The target was a thioesterase domain-containing protein from Actinomycetaceae, of which the sequence used here may represent a single domain. Its binding site comprised an exposed strand edge and the neighbouring helical surface, and the binder was a 63-residue miniprotein. All structures and outcomes were computed, and none was measured.

Target sequence: MHNFDKQTLMARTEMEVIELSADHCVMRMPVDGNRQTAGVLHGGASAALAETAGSLASREQARTFGKEFVAVGVELSIQHIRPAHDGYVTATATAMHLGSTRCVHRVDITDEDGRLVSTALISNQIIKK

Starting binder: DAEERREQALELAIAAHEAFDELREEADKDGDVLERSGPRLRFYPDGSVEVEGRAVIRRRPSS

Predicted starting complex, target first:
């Protein structure tokens, strides 16, 4: 969701939610403000974006079991393929598995030309609050 | 103005989730089954929010 609390990492990195469902989550994030010292997008910012996209999608799945269920991140594996220099990157999370206790999403991060910047696999555990 | 539209989009997203929660609670009271897909949300630059989904409450014999 675009309206993240100002205290959150998502707000500080200027992440925006474009589409949100359990099986599909699209987010974008600007390169500017998230650069590493060499001037390209920080790989850690990409990782945070991938984590968030998978987490938000997993929370949608958790919600289908009741308001008392939440998603907790378990594992993120990410490969950084290509630098992003300017503009926005887009993260597209697609469900590989939507279970009652576990979700697995693939998250691909692309630049404005559609080139792959990073690819990730993230798992979340669904737990009762 | 743009910030207000973003806040309204958040409220719409919350309302969509609450509607599905209420349908789940309704089905649970009677031992019925809620079949659902979504909600699926799309947020537009102008602050519009598209909400898509399907919900069917199916009557079941009590278990």

In the starting model, binder L41 and F43 on strand 2 formed backbone hydrogen bonds with target L20 and I18. Helix 1 of the binder lay alongside, reaching target E60 and R63. Each step was compared with the running best, initially this design, and all substitutions were in the binder.

## Step 1: R40->E

R40->E produced a large predicted loss. R40, on strand 2, had rested against target S21, but the variant could not be placed reliably. Glutamate may have been repelled by the nearby target acids E19 and D23.

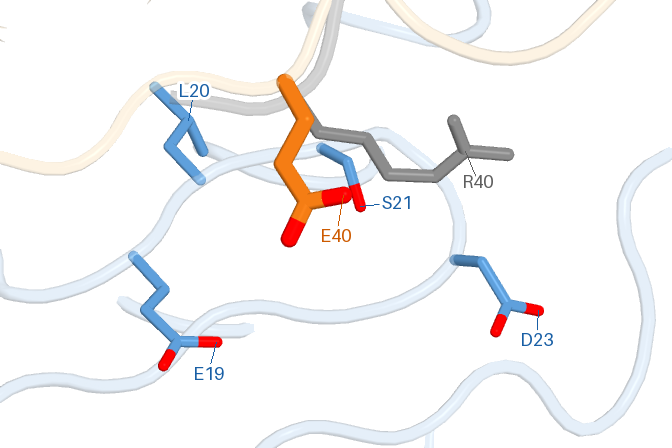
R40->E near target E19, S21 and D23, with the old side chain gray, the new one orange and target residues blue. Throughout, dashed lines are the polar contacts of just the one model drawn; the text counts only contacts that most of the models share.

## Step 2: L10->M + H17->Y

L10->M + H17->Y underperformed badly in silico. On helix 1, L10 had touched target N3, while H17 had hydrogen-bonded to target E60 and lain against R63. No dependable complex emerged, and the effects of the two substitutions could not be separated.

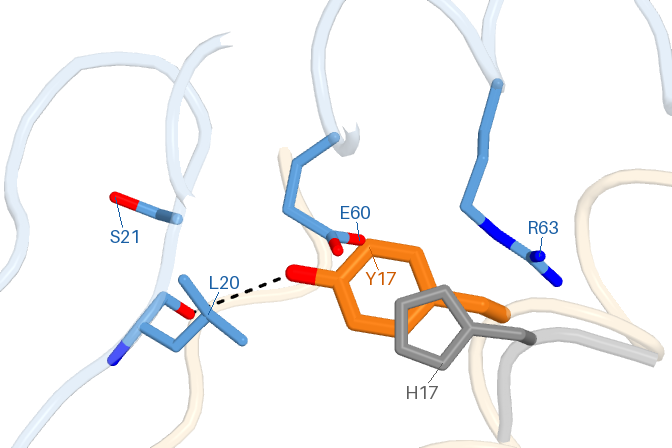
H17->Y beside target E60 and R63.

## Step 3: R6->S + R36->E

R6->S + R36->E gave a poorer predicted binder, with an uncertain pose. R6 on helix 1 had grazed target N3, and R36 on strand 1 had leaned on target T64. Losing either contact, or making the binder more acidic, could have been responsible.

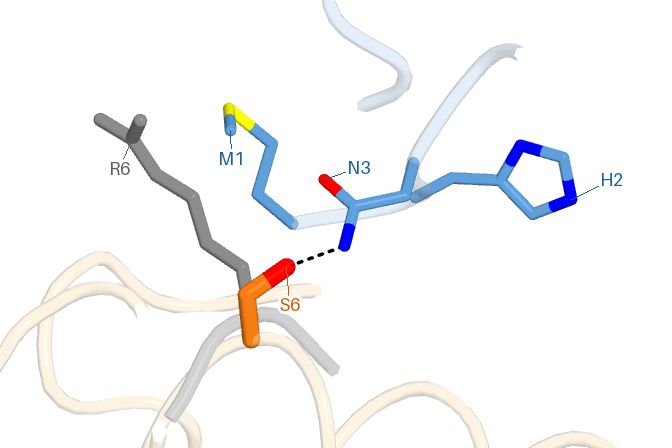
R6->S near target H2 and N3.

## Step 4: P39->R

P39->R brought a large predicted loss and no reliable pose. This loop proline had only brushed target L20, S21 and E60. Its rigidity may have helped position strand 2, or arginine may have been too bulky.

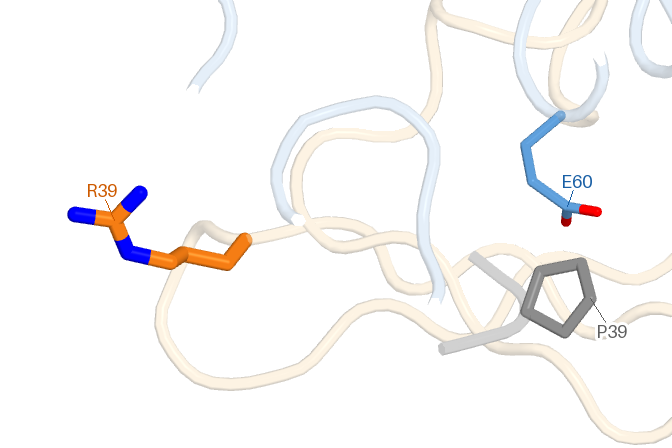
P39->R near target E60, with the variant superimposed on the earlier pose.

## Step 5: D21->V

With D21->V, the design was a far poorer predicted binder. D21, on helix 1, had formed a salt bridge with target R63 and contacted K67. Valine offered these basic residues no countercharge, which plausibly explained why the model found no convincing placement.

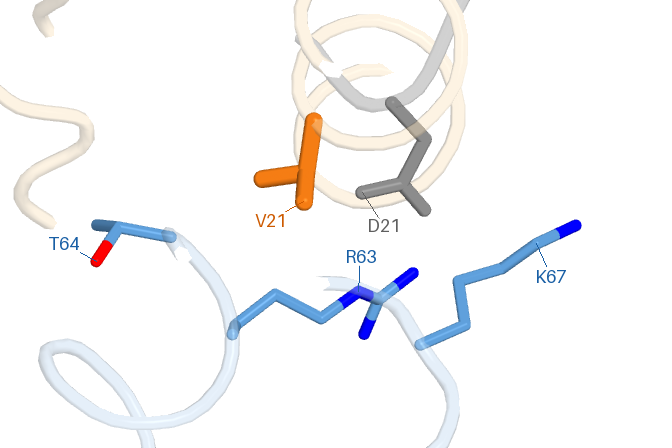
D21->V near target R63, T64 and K67, with the variant superimposed on the earlier pose.

## Step 6: H17->F

H17->F underperformed by a wide margin in silico, again without a trustworthy pose. Phenylalanine could not reproduce the hydrogen bond from histidine to target E60. Together with the tyrosine of step 2, this suggested that the position needed a compact polar ring.

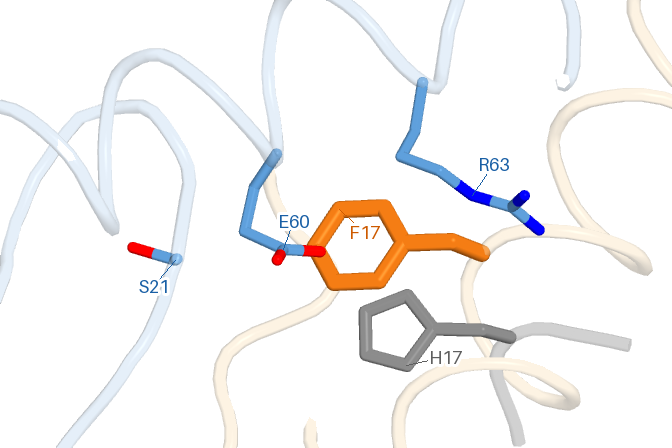
H17->F among target S21, E60 and R63.

## Step 7: E3->R

E3->R delivered a large predicted gain and became the running best. E3, early in helix 1, had made no persistent target contact, and R3 only skimmed target D5. However, binder R5 now lay against target E16, and binder R6 formed a salt bridge with D5. The charge reversal may have helped this end of the helix settle against the acidic surface.

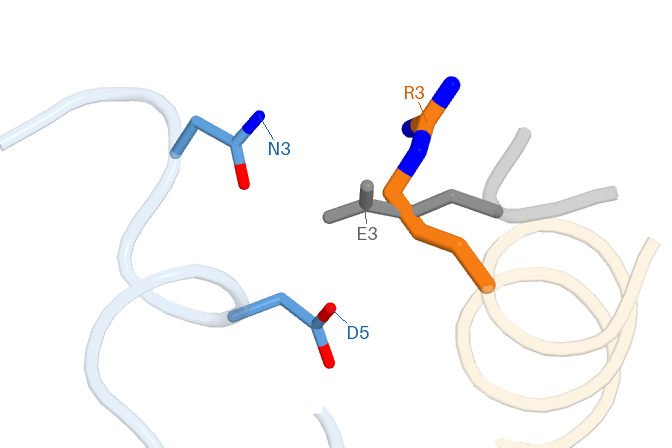
E3->R near target N3 and D5, with the two binders superimposed.

## Step 8: R5->K + L41->M

R5->K + L41->M made a much poorer predicted binder. K5 lost the packing and salt bridge that R5 had made with target E16, although M41 kept the backbone hydrogen bond to target L20 and added packing there. The pose shifted, and binder R6 parted from target D5, M10 and A11. Lysine may have been an inadequate anchor, but methionine could also have contributed.

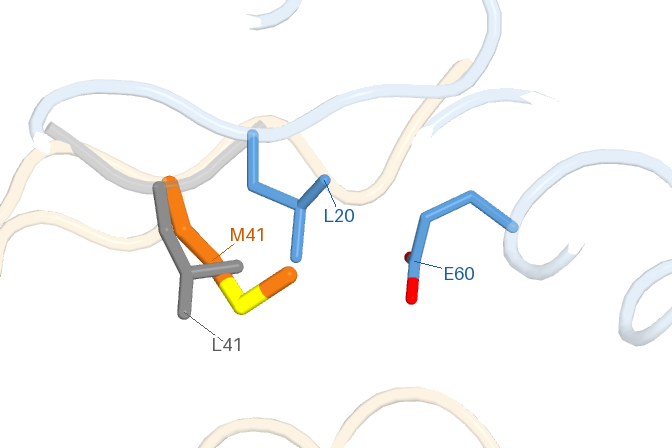
L41->M beside target L20 and E60.

## Step 9: A13->S + L41->I

A13->S + L41->I outperformed the running best in silico, and both substitutions were carried forward. On helix 1, A13 had scarcely reached target E60, whereas the S13 hydroxyl hydrogen-bonded to it. I41 preserved the backbone bond to target L20, and its branched side chain was of a kind that favors strands. Binder R40 lost a salt bridge with target D23. Neither substitution was tested alone, so the credit belonged to the pair.

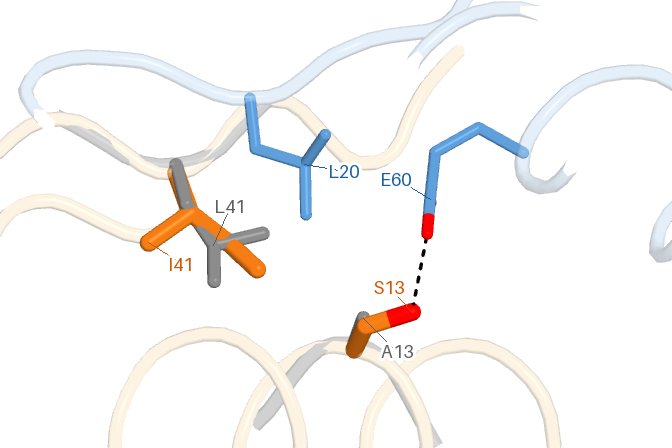
A13->S + L41->I near target L20 and E60.

## Step 10: R3->E

R3->E left predicted binding about the same, and R3 was retained. The restored glutamate sat near the like charge of target D5 but packed against target K6. The contacts did not explain why reversing step 7 cost so little, and the result cast doubt on any specific need for arginine here.

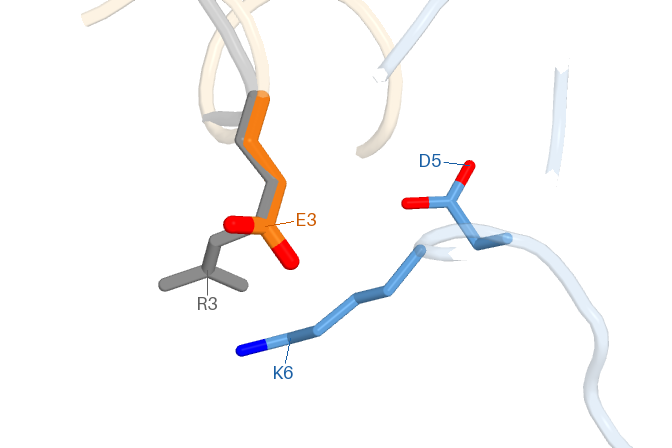
R3->E near target D5 and K6.

## Step 11: A2->N

A2->N resulted in a predicted loss. Like alanine, N2 rested on target E16, and it added a hydrogen bond to the backbone of target E14. The contacts thus offered no explanation, although asparagine is generally less suited to a helix.

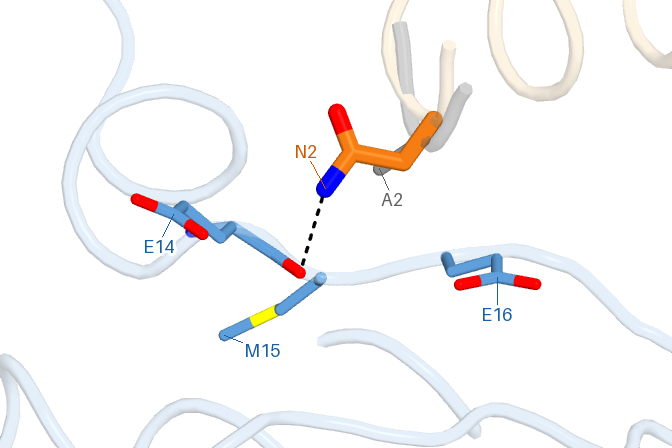
A2->N beside target E14, M15 and E16.

## Step 12: S13->Y + R42->I

S13->Y + R42->I fell far short of the running best in silico. Y13 still hydrogen-bonded to target E60, while I42 on strand 2 kept the packing against target E19 but forfeited the salt bridge. Binder A2 and R5 left target E16, as binder D21 and R24 gained contact with target K67 and F65, respectively. Tyrosine's bulk may have tilted the helix, or the missing charge may have been decisive.

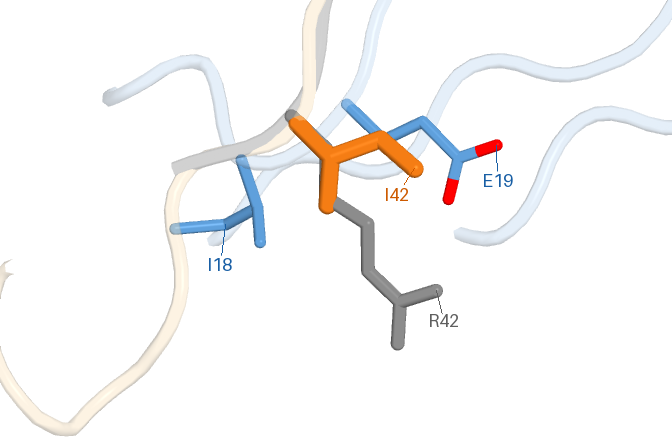
R42->I beside target I18 and E19.

## Step 13: R5->Q

R5->Q yielded a poorer predicted binder. Glutamine made only glancing contact with target E16, V17 and I18, in place of arginine's packing and salt bridge with E16. This single substitution supported a direct role for R5, probably through both its reach and its charge.

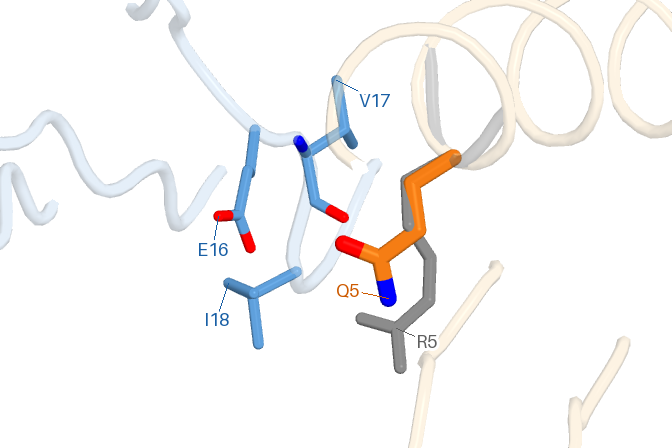
R5->Q near target E16, V17 and I18.

## Step 14: E11->L

E11->L made no appreciable predicted difference and was not kept. Neither side chain at this helix 1 position engaged the target consistently, which probably accounted for the tolerance.

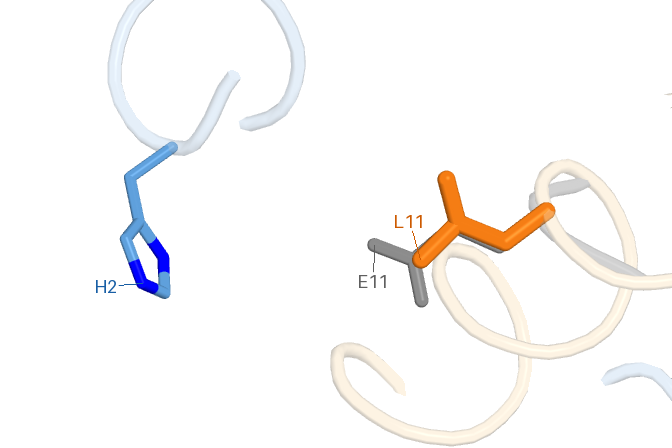
E11->L with target H2.

## Step 15: A2->N + F43->T

A2->N + F43->T underperformed in silico. N2 no longer held on to target E16. T43 kept the backbone bond to target I18, but traded phenylalanine's packing on V17 and I18 for a hydrogen bond to the V17 backbone. Binder L10 gained contact with target L56, and binder R5 approached the like charge of target R28. Since A2->N alone had caused a predicted loss, the cost of threonine remained uncertain.

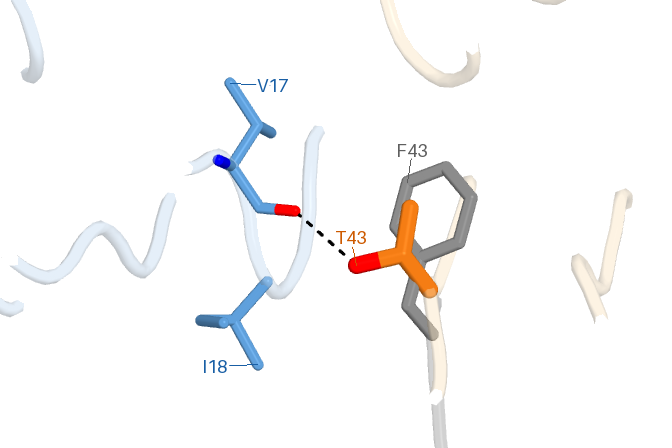
F43->T beside target V17 and I18.

## Step 16: R5->F + E11->D

A large predicted loss followed R5->F + E11->D. F5 lay on target V17 instead of pairing with E16, and binder R6 again lost target D5, M10 and A11. D11, like E11, stayed clear of the target. Removal of R5 was the likelier cause, given step 13, although aspartate might also have weakened the helix.

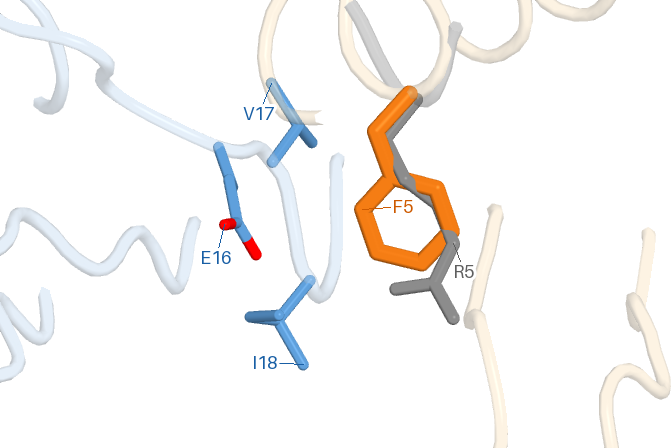
R5->F near target E16, V17 and I18.

## Step 17: R3->K

R3->K was neither a better nor a poorer predicted binder, and R3 stayed. Lysine, like arginine, merely grazed target D5, consistent with a peripheral position.

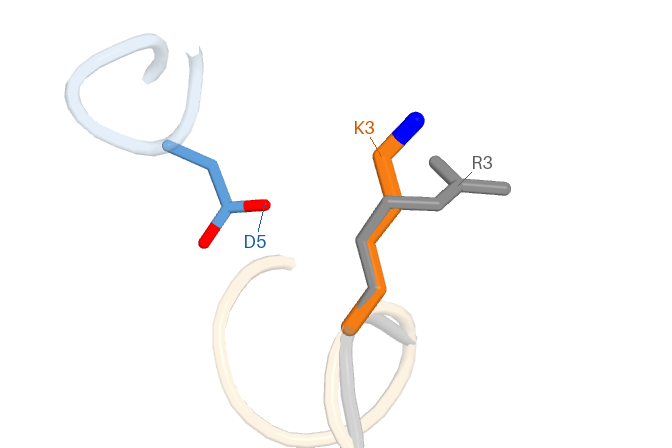
R3->K near target D5.

## The resulting design

The best design overall was that of step 9, carrying E3->R + A13->S + L41->I. It was a far better predicted binder than the start, with a confidently modelled interface.

Final binder: DARERREQALELSIAAHEAFDELREEADKDGDVLERSGPRIRFYPDGSVEVEGRAVIRRRPSS

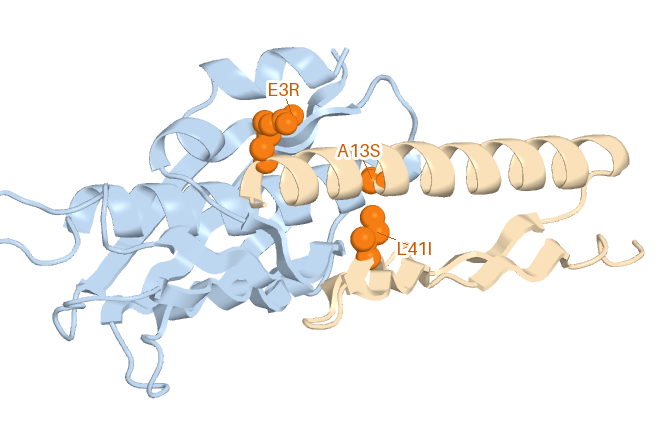
The final complex, with the target pale blue, the binder pale orange and side chains that differ from the start as orange spheres.

## What the predictions favored

The predictions favored a binder strand paired with target I18 and L20 through the backbones of positions 43 and 41. The best model had isoleucine at 41, an aromatic F43 over target V17 and I18, and R40 and R42 neutralizing target E19, with proline at 39 just before the strand.

On helix 1, they favored a small alanine at 2, R5 against target E16, and R6 against target D5, M10 and A11. Further along, S13 and H17 supplied compact hydrogen-bond donors to target E60, and D21 an acidic partner for target R63. Binder positions 3 and 11 were comparatively tolerant in the improved design.

The changes to avoid, on these predictions, were an acid at 40, arginine at 39, asparagine at 2, phenylalanine or tyrosine at 17, valine at 21 and replacement of R5. Evidence against bulk at 13 or hydrophobic replacement of R42 was less direct, because those substitutions were only tried together.